# Reading a minibinder's interface with RimP

A tryptophan near the end of the chain is the most distinctive residue at this site on RimP, a bacterial ribosome maturation factor, here from Actinomycetota. The site also takes in a helix, strands and several loops, and the binder facing it has 69 residues.

Target sequence: MTNEAPVARGFTFEGGAMGALEEVRDLAEAIARRRSLTLWDVEMGGRPGRSVVRVYVDAEEGVDLDTVAEVSEEISRGLDLRDPIDGRYTLEVSSPGLERTLRSREHFESSTGRTVIMKTVEPLVGGSHRVEGRIAGTTDTGLRLALDGGEIEVPFEAIRSARTVFEWK

Starting binder: MKRYRYYIFGRNFLITIEAKDDRELLEYIISNFRMDKSLRALLEHEDDEEVIRRIEEKYGIKLEKEEIQ

Folding the sequences together gives this model.
Amino acid sequence: MTNEAPVARGFTFEGGAMGALEEVRDLAEAIARRRSLTLWDVEMGGRPGRSVVRVYVDAEEGVDLDTVAEVSEEISRGLDLRDPIDGRYTLEVSSPGLERTLRSREHFESSTGRTVIMKTVEPLVGGSHRVEGRIAGTTDTGLRLALDGGEIEVPFEAIRSARTVFEWK
Amino acid sequence: MKRYRYYIFGRNFLITIEAKDDRELLEYIISNFRMDKSLRALLEHEDDEEVIRRIEEKYGIKLEKEEIQ
């Protein structure tokens, strides 16, 4: 009987781990937009009670460091007020970097023409989980990838991770 | 292969980036942030340490790094 009382339906925690990420994303996107920055991604990592929140922002003509400082301060204040994250956390504001992590169909679509390195759930080409190719486009269900031997389609669910390749000039 | 985690401390921000060396970090900074146009020329003529110092002074930031490999 004791277990059922603690799980009584009338008591529900809001802002769990997945809820915290969405709250951070919503907050960061609104703030970035007002400052003429594009929110690329938000990640949460670290250990329980010592979370690391990374916010990735971008701008076509480069990011102004004073604007980054203002955005970071606003995000920090919003997180303190909403308090969506359990325990201690560190806020890091970053640019997507030279190699961009692709997590969504939108990321893949916007990266058409770029070379990507991905890891697949099962071996895909030559018995390897690692595949490198050029993004030719997307379909409703997958990524069109150009390889030396021709084009293949990789279902989105078969992609464990993906990132673009930086090419030095 | 040796890699570094770089920390860029600013007025109210922290930017973290992984790069293999100071040169890659500098290319990242100049490519992704609004910087004085003369900094690209400095990269061609000055050592990386001097360019970093100039960026730190001009933009009021501090760069630190730690090896992660």

All structures and binding outcomes here come from computation, and none has been measured. Each trial makes replacements in the binder and is compared with the reference, the best design so far, which at first is the starting binder.

## Trial 1

The binder's Phe13, on its second strand, rests against the target's Leu65, Val68 and Ala69. Its loop residue Arg34 makes a backbone hydrogen bond with the target's Val63 and touches Asp64. Does changing phenylalanine 13 to histidine and arginine 34 to isoleucine impair predicted binding?

Yes, severely, and no reliable pose emerges. A polar ring may suit that hydrophobic patch poorly, though either replacement could be responsible.

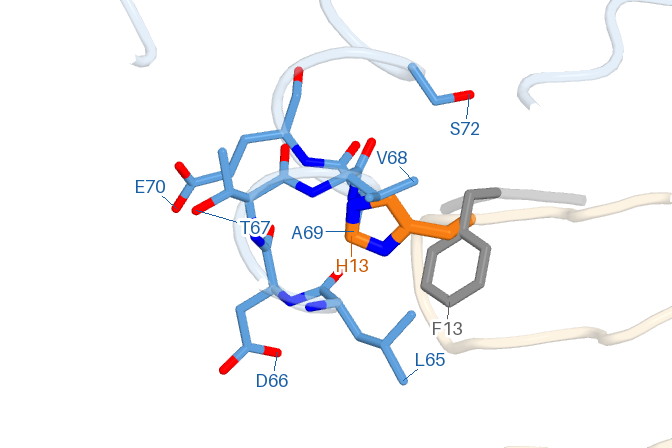
Phenylalanine 13 to histidine, overlaid on the reference's pose near the target's Leu65, Val68 and Ala69, with the old side chain gray, the new one orange and target residues blue. In every panel, a dashed line is a polar contact in that particular model; the text counts only contacts that most of the models share.

## Trial 2

Thr16, on the same binder strand, hydrogen-bonds to the target's Glu92. Does threonine 16 to tyrosine improve the fit?

No, predicted binding worsens sharply, and the binder's placement becomes uncertain. A broad, rigid ring may be hard to accommodate beside the target's strand.

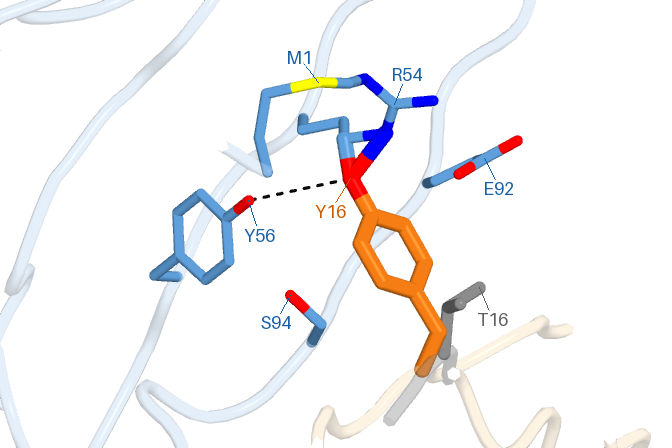
Threonine 16 to tyrosine, near the target's Arg54, Glu92 and Ser94.

## Trial 3

Asn32, in the binder's first helix, hydrogen-bonds to the target's Ser95 and, like Arg34, to Val63 through the backbone. What are asparagine 32 to serine and arginine 34 to proline likely to do to binding?

Likely diminish it, and the prediction offers no dependable pose. Proline lacks a backbone NH and restricts the loop's shape, which could disturb the pairing with Val63, but the serine may also contribute.

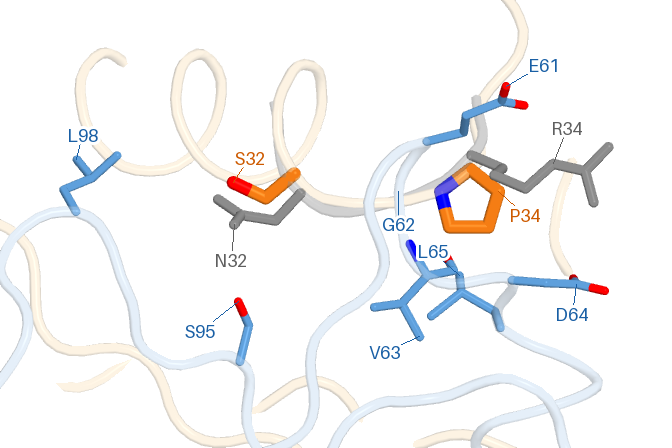
Asparagine 32 to serine and arginine 34 to proline, overlaid on the reference's pose near the target's Val63, Asp64 and Ser95.

## Trial 4

The binder's Asn32, with its bonds to the target's Val63 and Ser95, now changes alone. Would you call asparagine 32 to threonine beneficial, detrimental or neutral?

Beneficial, by prediction, and this variant becomes the reference. Thr32 keeps the backbone bond to Val63 but lets go of Ser95, whose side chain now bonds to the binder's Tyr28. The binder's Arg34 trades its bond with Val63 for one to the target's Glu61 backbone, and its Ile61 reaches the target's Leu65. Threonine may help by letting its neighbours settle differently.

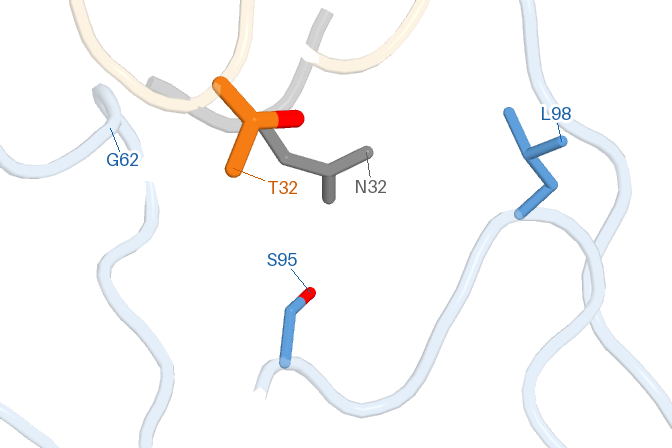
Asparagine 32 to threonine, near the target's Gly62, Ser95 and Leu98.

## Trial 5

The binder's Tyr28, in the first helix, bonds to the target's Ser95 and lies against Gly97, Leu98 and Phe166. Is tyrosine 28 to glutamine worth pursuing?

Not for binding, which is predicted to stay about the same, so Tyr28 remains. Gln28 touches only Leu98, but the binder's Thr32 and Phe33 now meet Ser95, and Arg34 regains its backbone bond to Val63. These gains may offset the missing ring.

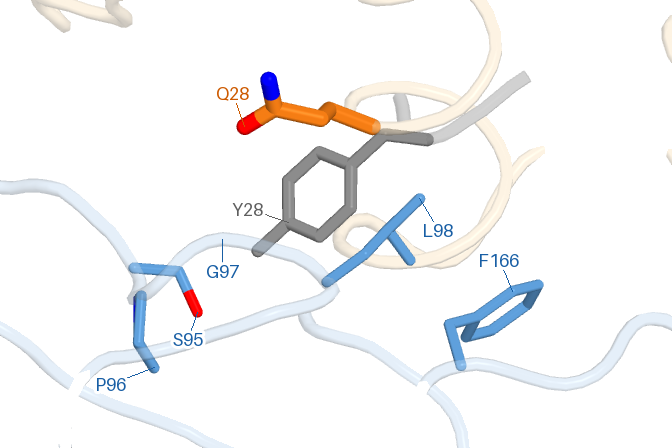
Tyrosine 28 to glutamine, near the target's Ser95, Gly97, Leu98 and Phe166.

## Trial 6

In the reference, the binder's Thr16 has a backbone bond to the target's Ser94, while Phe33, in the first helix, sits against Val63, Leu65 and Val68. Does changing threonine 16 to serine and phenylalanine 33 to tyrosine impair binding?

No, predicted binding improves greatly, and both replacements enter the reference. Ser16 keeps the Ser94 bond and adds one to Glu92. Tyr33 holds on to Leu65 and Val68 and bonds to the target's Ser95 backbone. A ring tipped with a hydroxyl plausibly suits this border between oily and polar surface, although the credit cannot be divided between the two.

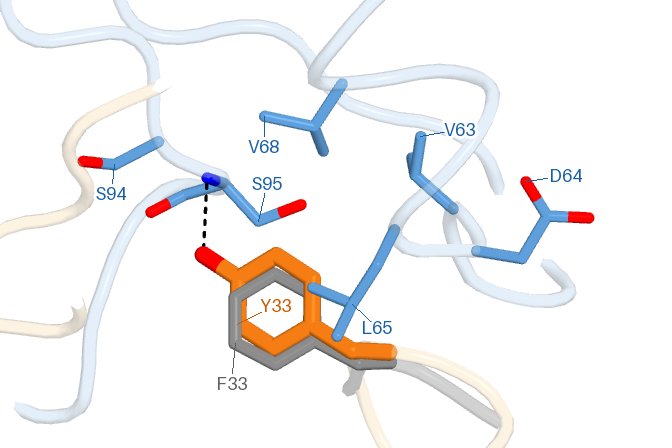
Phenylalanine 33 to tyrosine, near the target's Val63, Leu65, Val68 and Ser95.

## Trial 7

Glu18, on the binder's second strand, grazes the target's Leu98. The binder's Tyr28 now bonds to the target's Pro96 backbone and covers Gly97, Leu98 and Phe166. Do glutamate 18 to aspartate and tyrosine 28 to methionine improve complementarity?

No, modelled binding worsens. Neither new residue keeps a steady hold on the target, and the binder's Glu24 leaves Leu98 and lies near the target's like-charged Glu99. Lost packing on this loop may matter, but glutamine was tolerated at position 28, so the absent ring is an incomplete explanation.

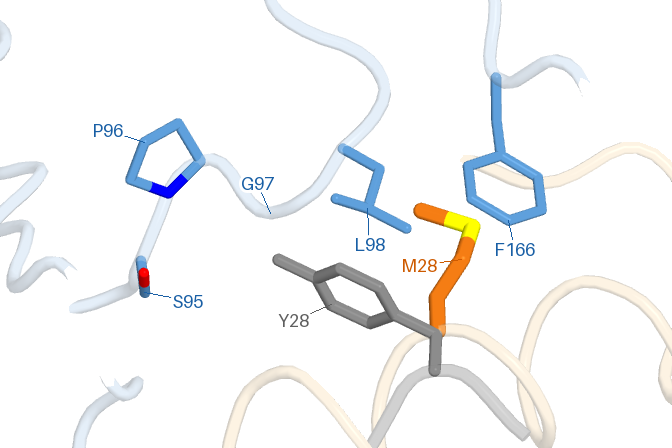
Tyrosine 28 to methionine, near the target's Pro96, Gly97, Leu98 and Phe166.

## Trial 8

The binder's strand residue Leu14 lies against the target's Glu92 and pairs backbones with Val93. Its Glu24, in the first helix, leans on the target's Leu98. What would you expect from leucine 14 to methionine with glutamate 24 to aspartate?

Predicted binding falls steeply. Met14 keeps leucine's contacts and adds the target's Thr90, but the shorter Asp24 hardly reaches Leu98, and the binder's Tyr28 loses the target's Phe166. Looser packing there may contribute, though these shifts seem small for so large a drop.

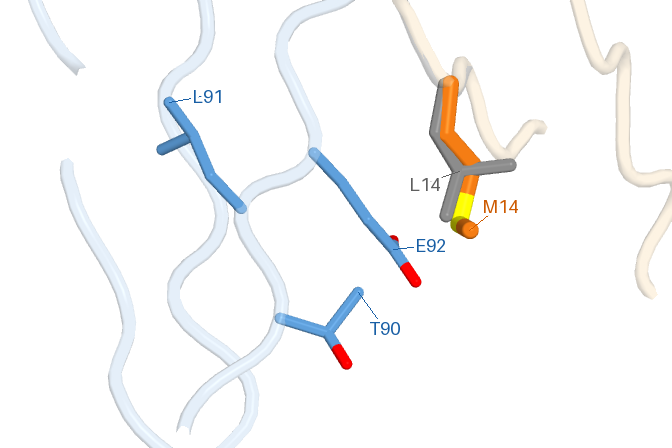
Leucine 14 to methionine, near the target's Thr90, Leu91 and Glu92.

## Trial 9

The binder's Phe13 still spans the target's Leu65, Val68 and Ala69, and Glu27, in its first helix, rests on the target's Trp168. Are phenylalanine 13 to threonine and glutamate 27 to leucine together beneficial, detrimental or neutral?

Strongly detrimental, in the prediction. Leu27 stays on Trp168, but Thr13 reaches only Ala69, and a new salt bridge from the binder's Arg11 to the target's Asp66 does not rescue the design. Uncovering the hydrophobic patch is the likelier cause, consistent with the histidine variant, although neither trial changes Phe13 alone.

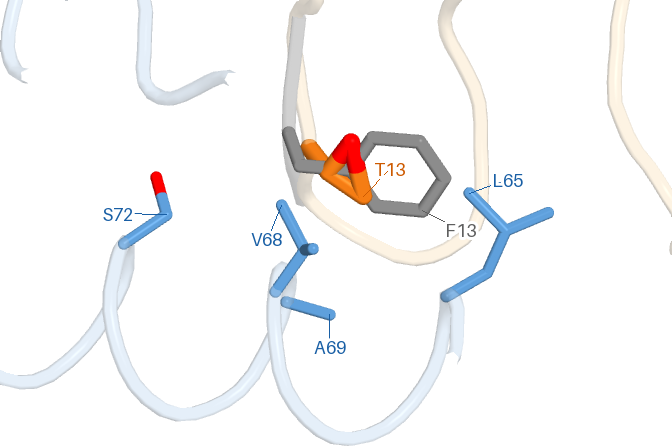
Phenylalanine 13 to threonine, near the target's Leu65, Val68 and Ala69.

## Trial 10

On the binder's second strand, Ile15 contacts the target's Val68 and Ser94, while Ala19 just brushes Leu98. Is a variant with isoleucine 15 to arginine and alanine 19 to methionine worth pursuing?

No, it is predicted to bind far worse and has no convincing pose. Arginine may bring a charge into a tight, partly hydrophobic space, and the larger methionine could add crowding.

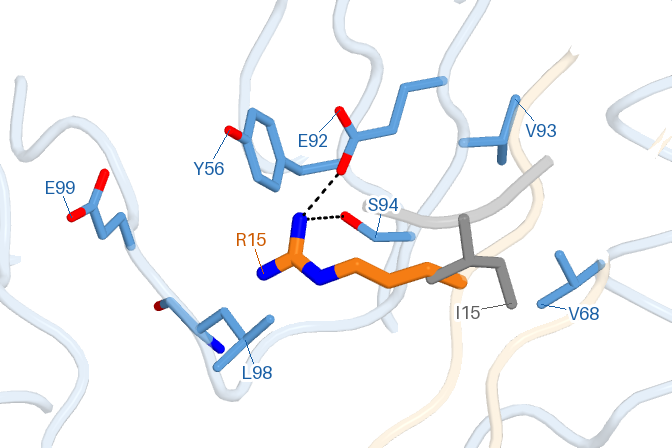
Isoleucine 15 to arginine, near the target's Val68, Val93 and Ser94.

## Trial 11

Ile61, in a binder loop, touches the target's Leu65. Does isoleucine 61 to aspartate impair binding?

Yes, predicted binding is badly impaired, with no trustworthy placement of the binder. A carboxylate is a poor partner for leucine, and losing isoleucine might also unsettle the binder's own core.

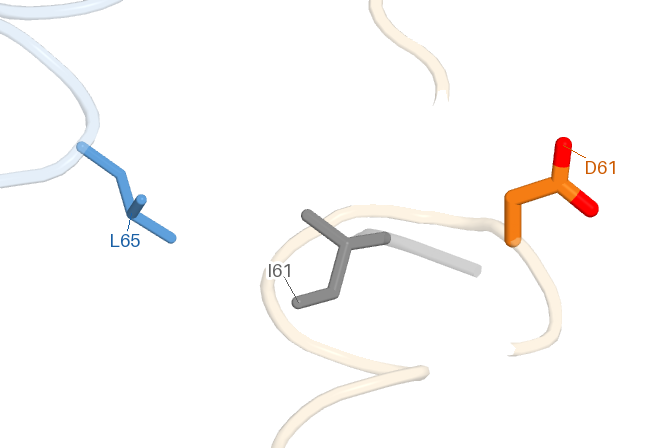
Isoleucine 61 to aspartate, overlaid on the reference's pose near the target's Leu65.

## Trial 12

The binder's Ser16 bonds to the target's Glu92 and Ser94, and its Glu27 lies on Trp168. Do serine 16 to tyrosine and glutamate 27 to isoleucine make a better fit?

No, computed binding is much worse. Ile27 keeps Trp168, while Tyr16 retains the backbone bond to Ser94 and presses against the target's Arg54 and Glu92, without bonding to the latter. Tyrosine alone was costly here in trial 2, which makes it the main suspect.

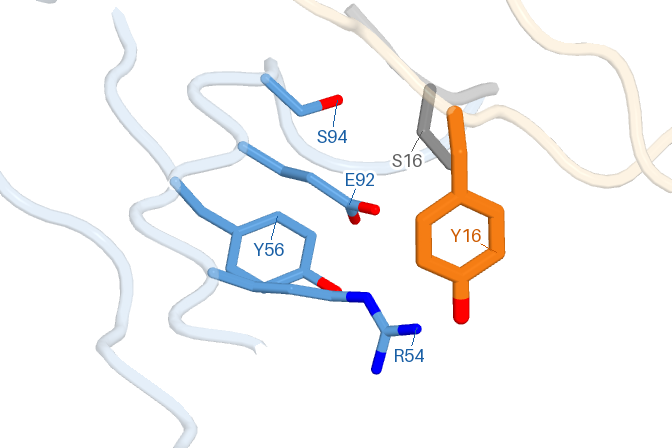
Serine 16 to tyrosine, near the target's Arg54, Glu92 and Ser94.

## Trial 13

Take the same binder residues, Ser16 at the target's Glu92 and Ser94, and Glu27 at Trp168. What are serine 16 to lysine and glutamate 27 to lysine likely to do to binding?

Likely enhance it, and the reference takes on both. Lys16 forms a salt bridge with Glu92, despite the target's positive Arg54 nearby. Lys27 rests on Trp168, where the binder's Ile30 joins it. A flexible, charged chain may fit at position 16 where a rigid ring struggles, and lysine can pair favorably with an aromatic face, so either replacement could supply the gain.

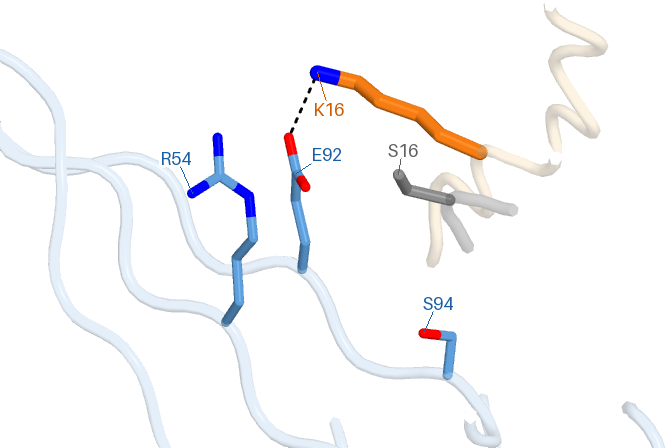
Serine 16 to lysine, near the target's Arg54, Glu92 and Ser94.

## Trial 14

The binder's Glu18 only skims the target's Leu98, while Lys27 sits on Trp168. Would you label glutamate 18 to valine with lysine 27 to tyrosine beneficial, detrimental or neutral?

Detrimental, as modelled. Val18 remains marginal and Tyr27 touches Trp168, but the binder's Ile30 and Arg40 lose that tryptophan, and its Ser31 loses the target's Phe166. The new ring may displace its neighbours, though valine's share is unknown.

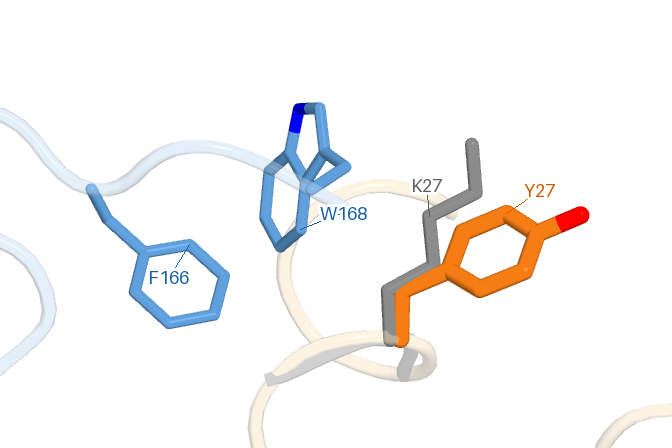
Lysine 27 to tyrosine, near the target's Phe166 and Trp168.

## Trial 15

One helical turn beyond Lys27 and its contact with Trp168, the binder's Ser31 touches the target's Phe166 and Trp168. Is lysine 27 to glutamate with serine 31 to glycine worth pursuing?

No, it is expected to bind much worse. Glu27 still meets Trp168, but Gly31 makes no lasting contact, and the binder's Ile30 and Arg40 come away from the tryptophan. Glycine removes a side chain and tends to loosen helices, which may compound the cost of giving up lysine.

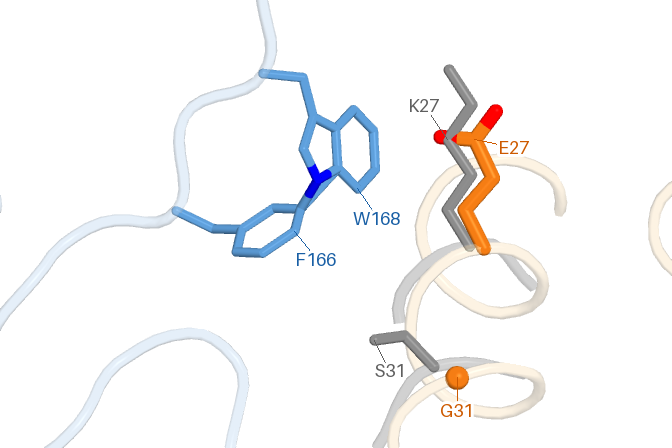
Serine 31 to glycine and lysine 27 to glutamate, near the target's Phe166 and Trp168.

## Trial 16

The binder's loop residue Arg11 has no stable contact with the target, and Glu44, in its second helix, scarcely meets the target's Trp168. Do arginine 11 to methionine and glutamate 44 to alanine impair binding?

No; predicted binding is left about where it was, and the reference stands. Neither new residue engages the target consistently, probably because both lie at the rim of the interface.

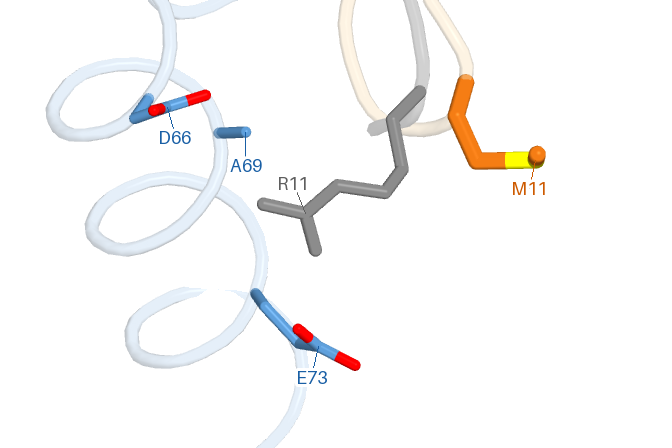
Arginine 11 to methionine, near the target's Asp66, Ala69 and Glu73.

## Trial 17

The binder's Ile15 touches the target's Ser94, while Tyr28 bonds to the Pro96 backbone and covers Gly97, Leu98 and Phe166. Do isoleucine 15 to alanine and tyrosine 28 to glutamate improve complementarity?

No, predicted binding deteriorates greatly. Ala15 still reaches Ser94, but Glu28 exchanges the ring's packing for a bond to the Leu98 backbone, and the binder's Glu24 loses Leu98. Since neutral glutamine was tolerated in an earlier reference, the charge may be at fault, as may space left empty by alanine.

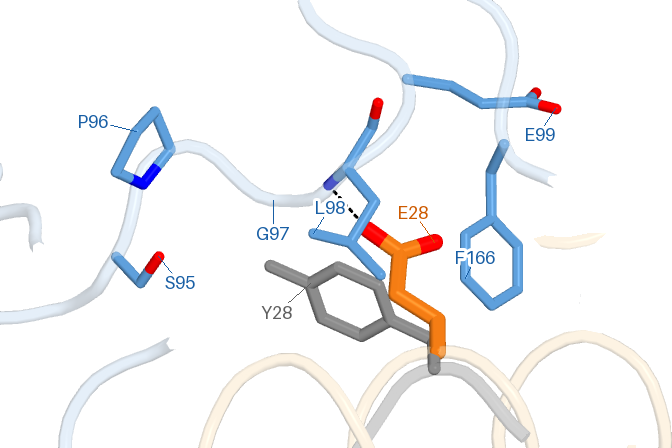
Tyrosine 28 to glutamate, near the target's Pro96, Gly97, Leu98 and Phe166.

## What RimP wants from a binder

The best design comes from trial 13. It differs from the start by threonine 16 to lysine, glutamate 27 to lysine, asparagine 32 to threonine and phenylalanine 33 to tyrosine. It is predicted to bind far better, with a confidently modelled interface.

Final binder: MKRYRYYIFGRNFLIKIEAKDDRELLKYIISTYRMDKSLRALLEHEDDEEVIRRIEEKYGIKLEKEEIQ

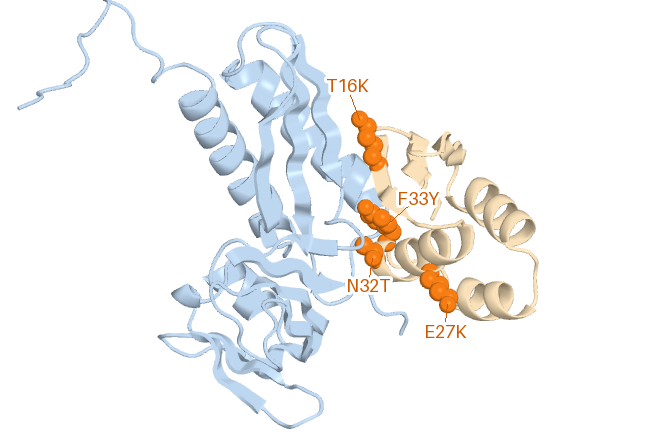
The final complex, with the target pale blue, the binder pale orange and side chains that differ from the start as orange spheres.

The predictions favor hydrophobic cover for the target's helix around Leu65 and Val68, supplied by the binder's Phe13, Tyr33, Tyr59 and Ile61, with Tyr33 also bonding to the target's Ser95 backbone. Along the target's strand, they favor isoleucine at binder position 15 and serine or lysine at 16, able to bond to Glu92. Threonine is preferred at binder position 32, whose backbone pairs with the target's Val63.

Around the target's Leu98, Phe166 and Trp168, the favored design keeps the binder's Tyr28 and surrounds the tryptophan with Lys27, Ile30, Ser31, Arg40 and Leu43. Binder positions 11 and 44 appear forgiving.

The clearest things to avoid, by prediction, are tyrosine at binder position 16 and aspartate at 61. Paired replacements also caution against polar residues at 13, arginine or alanine at 15, tyrosine at 27, methionine or glutamate at 28, glycine at 31 and giving up arginine at 34.